Seminar: An Antibody Fv on the Alpha Subunit of Ribonucleotide Reductase

The residue to picture first was a tryptophan, exposed on a helix of the target and ringed by arginines and lysines, with an acidic loop close by. The target was the alpha subunit of ribonucleotide-diphosphate reductase from Haemophilus influenzae, possibly one domain of it; this enzyme makes the building blocks of DNA. Everything reported here, structures and binding effects alike, was computed, and nothing was measured.

Target sequence: MNKSLMVTKRDGTQEQINLDKIHRVITWAAEGLDNVSVSQVELRSHIQFYEGIRTSDIHETIIKAAADLISKDSPDYQYLAARLAIFHLRKKAYGHFDPLVYTITSKN
Starting Fv, VH then VL: VH: EVQLVESGGGLVQPGGSLRLSCAASGFTLSRYSMTWVRQAPGKGLEWVSVIYRDGDTYYADSVKGRFTISRHNSKNTLFLQMNSLRAEDTAVYYCARSTFFFGTDVWGQGTTVTVSS VL: DIQMTQSPSSLSASVGDRVTITCRASQSVDIELNWYQQKPGKAPKLLIFAIDQLSTGAPSRFSGSGSGTDFTLTISSLQPEDFATYYCQQYHDDKNYTFGQGTKLEIK

Numbering ran sequentially along each chain, not by an antibody scheme. The tryptophan was the target's Trp28. In the starting model, VH Phe100 and Phe101, in CDR-H3, packed on it. VH Asp54 and Asp56, in CDR-H2, formed salt bridges with the target's Arg24, while VH Arg53 reached the backbone of the loop after the helix. VH Arg31 paired with the target's Asp34. On the other side, VL acids faced the target's Arg90 and Lys91. Each mutant was built on the incumbent, the best design so far.

1. The first mutant carried two substitutions, VH Arg53Met in CDR-H2 and VL Phe49Val in the framework. It ranked worse, and the starting design remained the incumbent. Arg53 had hydrogen-bonded through its side chain to the backbone of the target's Ala30 and Leu33; Met53 only packed, on Thr27 and Ala30. Val49 lost the packing of Phe49 on the target's Tyr102. A likely reason is that methionine, being nonpolar, could not replace arginine's hydrogen bonds, though the two changes were not separated.

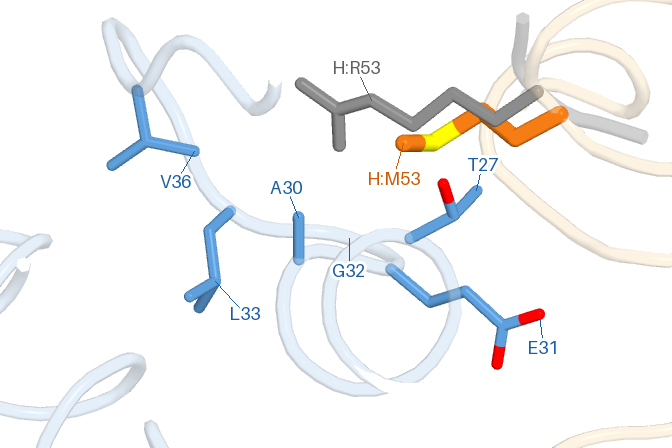
In gray is the old side chain, in orange the new one of VH Arg53Met, and in blue the target's residues, including Thr27, Ala30 and Leu33. Dashes in these pictures mark polar contacts in a single prediction; the description keeps to bonds found in a majority of the models.

2. Next came VH Arg53Ile with VH Asp54Glu, neighbors in CDR-H2. The modelled interface deteriorated badly, and the incumbent stayed. Asp54 had held the target's His23 by a hydrogen bond and Arg24 by a salt bridge, beside Arg53's backbone contacts. The model could not place the mutant reliably, so its new contacts are unknown. Isoleucine cannot hydrogen-bond through its side chain, which may have mattered; glutamate kept the charge but was longer, and its share of the loss is unclear.

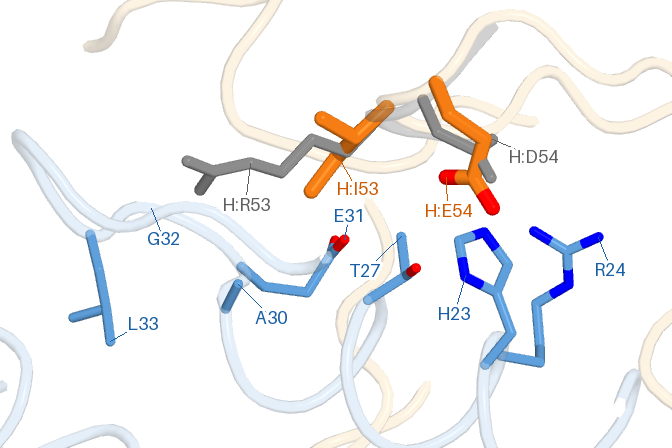
VH Arg53Ile and Asp54Glu, with the variant laid onto the earlier design's pose, near the target's His23, Arg24 and Ala30.

3. The third mutant combined VH Tyr32Arg in CDR-H1 with VH Asp56Tyr in CDR-H2. It came out level with the incumbent in the prediction, and neither substitution was carried forward. Tyr32 had packed on the target's Glu31 and Gly32; Arg32 kept only Gly32. Tyr56 gave up the salt bridge to Arg24 and made only slight contact there. Meanwhile VL Glu32 gained a salt bridge with the target's Lys21, which may have offset the lost charge pair.

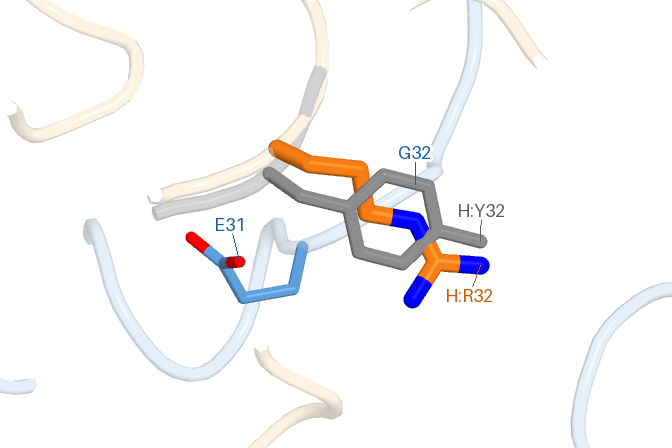
VH Tyr32Arg beside the target's Glu31 and Gly32.

4. Three substitutions came together here: VH Tyr52Leu and Arg53Tyr in CDR-H2, and VL Phe49Tyr in the framework. Far behind the incumbent in the prediction, the mutant was set aside. Tyr52 had packed on the target's Arg24, Arg53 had bonded to the loop backbone, and Phe49 had packed on Tyr102. No trustworthy placement emerged for the replacements. Losing arginine's charge and tyrosine's aromatic ring could both have contributed, but nothing here divides the blame.

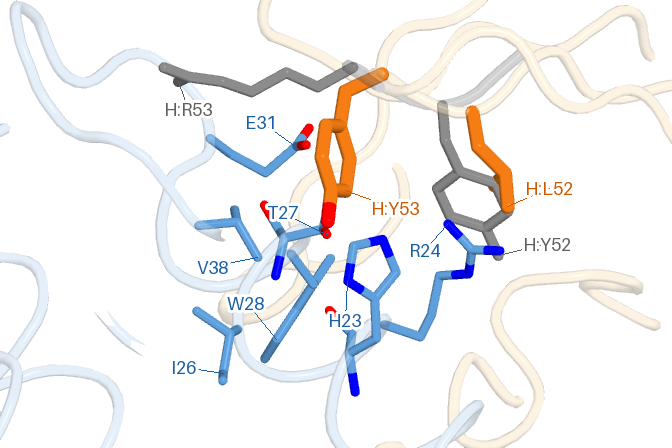
VH Arg53Tyr and Tyr52Leu, with the variant laid onto the earlier design's pose, near the target's Arg24, Thr27 and Trp28.

5. Consider VH Asp54Trp, in CDR-H2, paired with VH Ser98Arg, in CDR-H3. This mutant ranked far worse, leaving the incumbent in place. Asp54 had supplied the salt bridge to the target's Arg24, the hydrogen bond to His23 and packing on Thr27, whereas Ser98 only grazed Glu31. The new arrangement could not be modelled with confidence. Tryptophan is bulky and uncharged, so it could not have replaced aspartate's charge pairing; the effect of Arg98 remained unresolved.

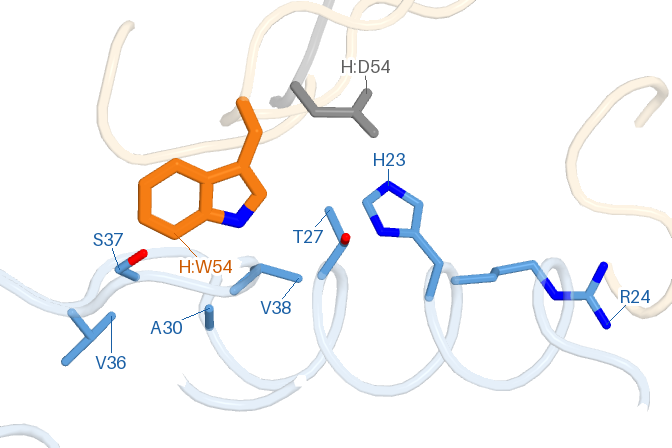
VH Asp54Trp near the target's His23, Arg24 and Thr27.

6. Two CDR-H3 substitutions followed, VH Ser98Gly and VH Phe100Tyr. The modelled interface improved, and this mutant became the incumbent with both changes carried forward. Gly98 still only grazed the target's Glu31. Phe100 had packed on Trp28 and Phe87; Tyr100 packed on Ala29 and Arg83 instead, while VH Phe102 took up packing on Trp28 and Phe87. VL Glu32 gained a salt bridge with Lys21, but VL Asp52 lost its own with Arg90. The new aromatic packing may have helped, though credit belongs to the pair.

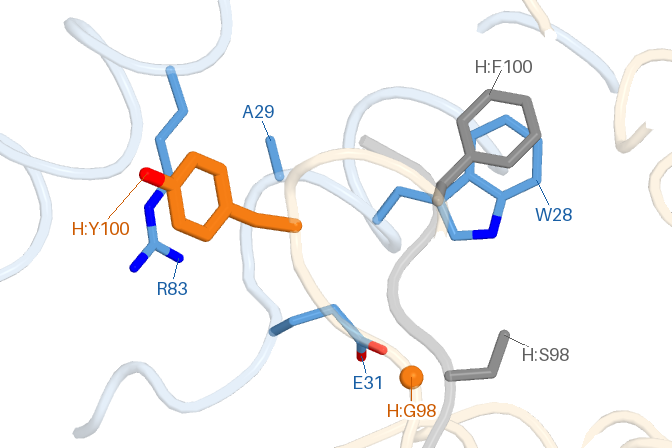
VH Phe100Tyr and Ser98Gly, with the old binder laid onto the new pose, near the target's Trp28, Ala29, Glu31 and Arg83.

7. On that new background, VH Arg31Asn in CDR-H1 was joined by VL Glu32Phe in CDR-L1. The result ranked far worse, and the incumbent stood. Arg31 had paired with the target's Asp34 and packed on Gly32, with a backbone-to-backbone hydrogen bond to Gly32 as well. Glu32 had bridged Lys21 and Lys91. The mutant's placement was uncertain, but both substitutions removed a charge that had faced its opposite, a plausible reason for the drop.

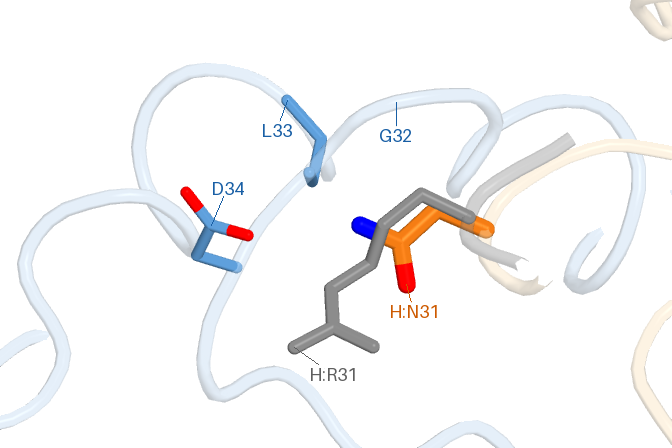
VH Arg31Asn, with the variant laid onto the earlier design's pose, near the target's Gly32, Leu33 and Asp34.

8. VH Tyr32Asn, in CDR-H1, and VH Phe102Ala, in CDR-H3, were tried together. There was no clear change in rank, so the incumbent was kept. Asn32 touched the target's Glu31 and Gly32 only lightly. Ala102 still met Trp28 but lost Phe87, and both VH Tyr52 and VL Tyr97 ceased packing on Trp28. Against that, VL Ala50 regained a backbone hydrogen bond to Arg90, and VL Asp52 its salt bridge there; these gains may have balanced the lost packing.

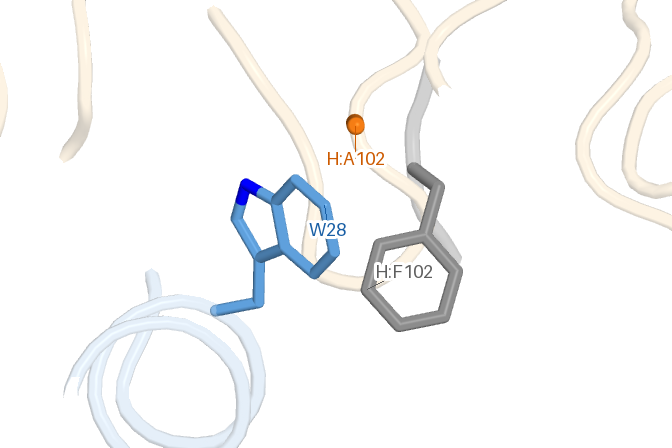
VH Phe102Ala, with the old binder laid onto the new pose, beside the target's Trp28.

9. VH Arg53Tyr returned, this time with VL Gln53Gly in CDR-L2. Again the mutant fell far behind in the prediction, and the incumbent held. VH Arg53 had bonded to the backbone of the target's Ala30 and Leu33 and packed on Thr27 and Ala30; VL Gln53 had packed on Arg90. The model settled on no dependable pose. Tyrosine lacks arginine's charge and length, while glycine has no side chain to pack, so either change could have hurt.

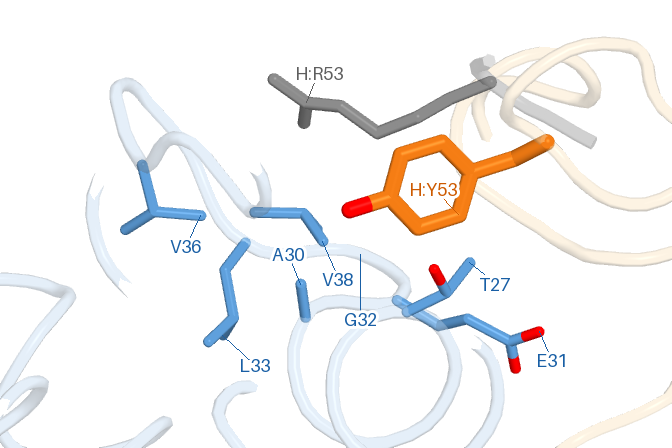
VH Arg53Tyr near the target's Thr27, Ala30, Leu33 and Val36.

10. Three VL substitutions made up this mutant: Ile31Tyr in CDR-L1, with Asp94Glu and Tyr97His in CDR-L3. It ranked far worse and was dropped. Tyr31 packed on the target's Phe87 and Arg90, giving up Lys91 and Tyr94. Glu94 moved its salt bridge from Arg24 to Lys21, and His97 lost both the packing on and the hydrogen bond to Trp28. The whole pose shifted, and VH Phe102 left Trp28 and Phe87. Poorer aromatic packing around the tryptophan was one plausible cause among several.

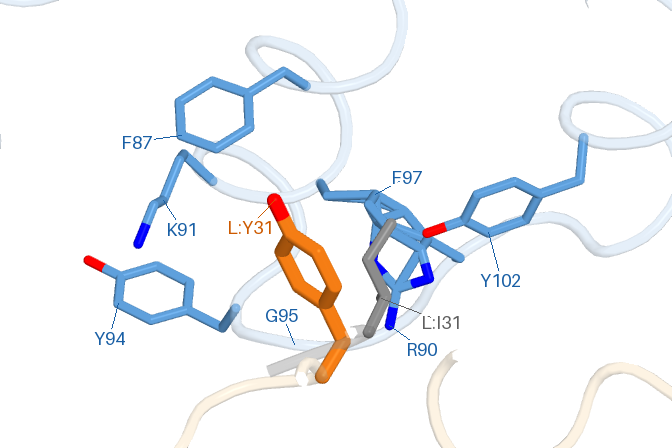
VL Ile31Tyr near the target's Phe87, Arg90, Lys91 and Tyr94.

11. VH Arg53Lys, in CDR-H2, was combined with VL Asp52Asn, in CDR-L2. Despite the conserved charge at VH position 53, the modelled interface deteriorated badly, and the incumbent remained. Lys53 kept the hydrogen bond to the backbone of the target's Ala30 but lost the one to Leu33 and the packing. Asn52 gained contact with Gly95. Elsewhere, VH Phe102 moved off Trp28 and Phe87 onto Arg83. Lysine offers fewer hydrogen-bonding groups than arginine, which may explain part of the fall.

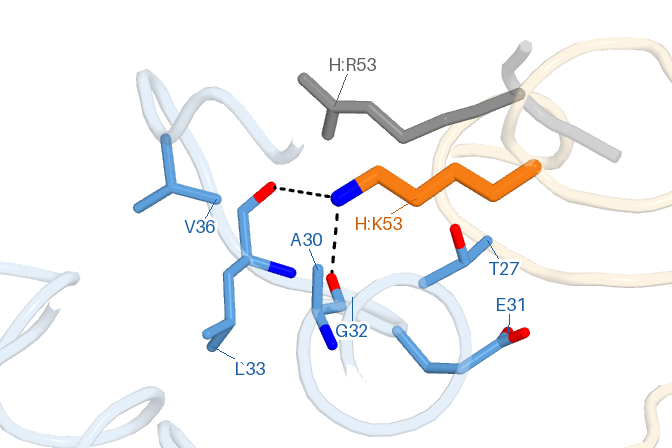
VH Arg53Lys near the target's Thr27, Ala30, Gly32 and Leu33.

12. The next mutant brought VH Tyr100Leu and Phe102Ile in CDR-H3, plus VL Asp52Gln in CDR-L2. It came out far behind, and nothing was carried forward. Tyr100 had packed on the target's Ala29 and Arg83, and Phe102 on Trp28 and Phe87; Asp52 had only brushed Tyr94. The mutant's contacts could not be read reliably. Two aromatic rings were lost at once, a reasonable suspect, though the contribution of Gln52 was not isolated.

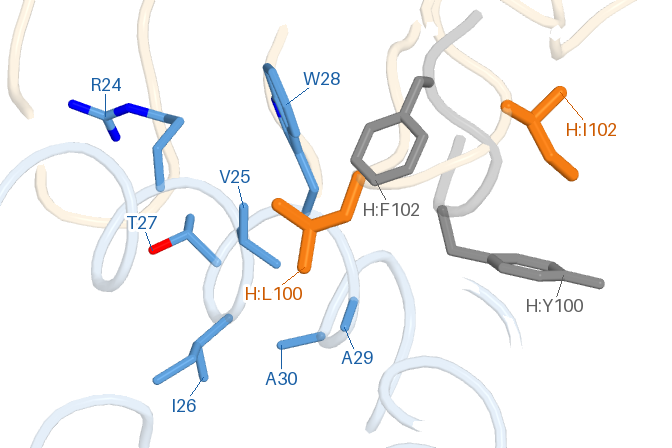
VH Tyr100Leu and Phe102Ile, with the variant laid onto the earlier design's pose, near the target's Arg24, Trp28 and Ala29.

13. VH Arg31Lys in CDR-H1, VH Phe102Leu in CDR-H3 and VL Asp52Glu in CDR-L2 were tested as a set. In the prediction the mutant neither gained nor lost noticeably, and the incumbent stayed. Lys31 preserved every contact of Arg31, including the salt bridge to the target's Asp34, as its like charge would suggest. Leu102 moved from Trp28 and Phe87 to Arg83, while VH Phe101 picked up packing on Trp28, Ala29 and Arg83. Glu52, like Asp52, merely brushed Tyr94.

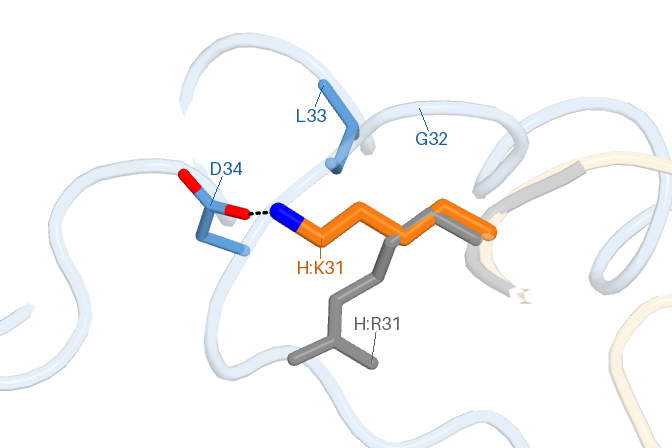
VH Arg31Lys near the target's Gly32, Leu33 and Asp34.

14. This mutant joined VH Gly98Ser and Phe102Tyr, in CDR-H3, with VL Ile31Gly in CDR-L1. It came out ahead and became the incumbent, all three substitutions carried forward. VH Tyr102 left the target's Trp28 and Phe87 to pack on the target's own Tyr102. Gly31 gave up most of Ile31's packing, and Ser98 still only grazed Glu31. With a shifted pose, VH Arg53 added a hydrogen bond to the backbone of Val36. That bond and the new aromatic pairing may have compensated for the lost packing, but the three changes were inseparable.

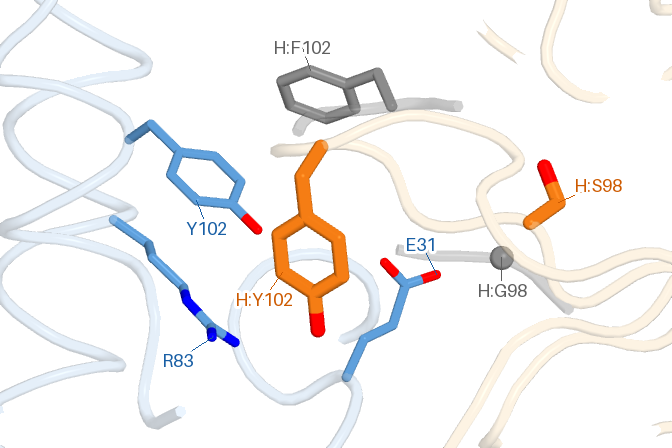
VH Phe102Tyr and Gly98Ser, with the old binder laid onto the new pose, near the target's Glu31, Arg83 and Tyr102.

15. VH Tyr100Asn, in CDR-H3, came with VL Gly31Ser in CDR-L1 and VL Ala50Val in CDR-L2. The mutant ranked far worse, so the incumbent was retained. Tyr100 had by then packed on the target's Trp28 and Phe87 and made a backbone hydrogen bond to Glu31; Asn100 kept only Trp28. Val50 gained packing on Arg90, but VH Arg53 lost its bond to Val36. Asparagine has no aromatic ring, which fits the weaker packing, if not necessarily the whole loss.

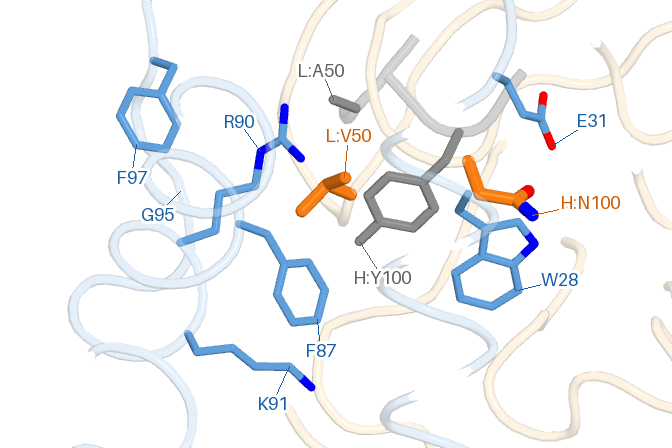
VH Tyr100Asn and VL Ala50Val near the target's Trp28, Glu31, Phe87 and Arg90.

16. VH Arg53His, in CDR-H2, was accompanied by VL Ala50Glu and Ile51His in CDR-L2. Far worse in the predicted ranking, it left the incumbent unchanged. Arg53 had bonded to the backbone of the target's Ala30, Leu33 and Val36; the two VL residues had made only glancing contacts. The mutant's pose was not dependable. Histidine is shorter than arginine and may have failed to span those partners, but the VL changes could also have contributed.

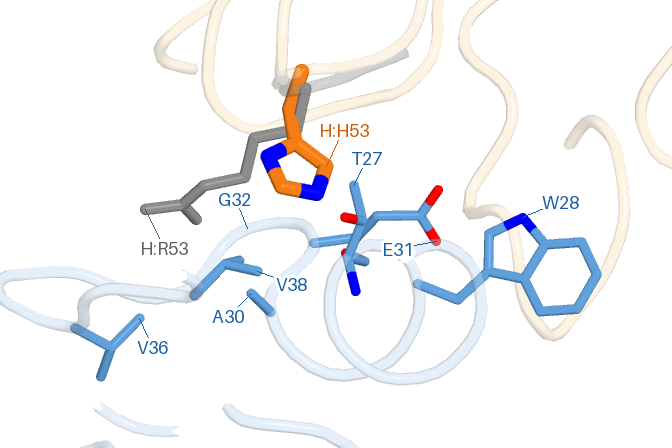
VH Arg53His, with the variant laid onto the earlier design's pose, near the target's Thr27, Ala30, Glu31 and Val36.

The overall best was the mutant from trial 14, predicted to be far better than the start. It differed from the start by VH Phe100Tyr, VH Phe102Tyr and VL Ile31Gly; VH position 98 had returned to serine.

Final Fv, VH then VL: VH: EVQLVESGGGLVQPGGSLRLSCAASGFTLSRYSMTWVRQAPGKGLEWVSVIYRDGDTYYADSVKGRFTISRHNSKNTLFLQMNSLRAEDTAVYYCARSTYFYGTDVWGQGTTVTVSS VL: DIQMTQSPSSLSASVGDRVTITCRASQSVDGELNWYQQKPGKAPKLLIFAIDQLSTGAPSRFSGSGSGTDFTLTISSLQPEDFATYYCQQYHDDKNYTFGQGTKLEIK

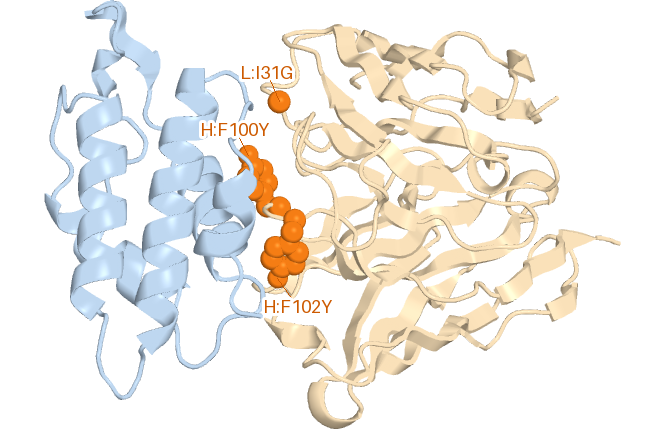
The whole final complex, with the target in pale blue, the binder in pale orange, and the side chains that differ from the start as orange spheres.

What did this target want from a binder? The predictions favored arginine at VH 53, where it bonded to the loop backbone; Met, Ile, Tyr, Lys and His all ranked behind, though always with companion changes. They favored aspartate at VH 54, facing the target's His23 and Arg24, and a positive charge at VH 31, facing Asp34: lysine held level there, while asparagine came in a losing pair. Around Trp28 and Phe87, they favored an aromatic side chain at VH 100, with tyrosine in the best design. VH 102 was more forgiving: tyrosine came in a winning set, alanine and leucine in level ones, isoleucine in a losing one. VH 32 tolerated change too, and VH 56 did so in its single test. At VH 98, glycine and serine both appeared in winning sets, arginine in a losing one.

On the VL side, the predictions favored keeping the acids at 32 and 94 opposite the target's basic residues, and glycine at 31, while Phe49 and Ala50 were best left alone. All of this VL advice rested on combined changes. The pattern to avoid was trading away VH Arg53, or stripping charge or aromatic rings from the positions that faced an opposite charge or the tryptophan.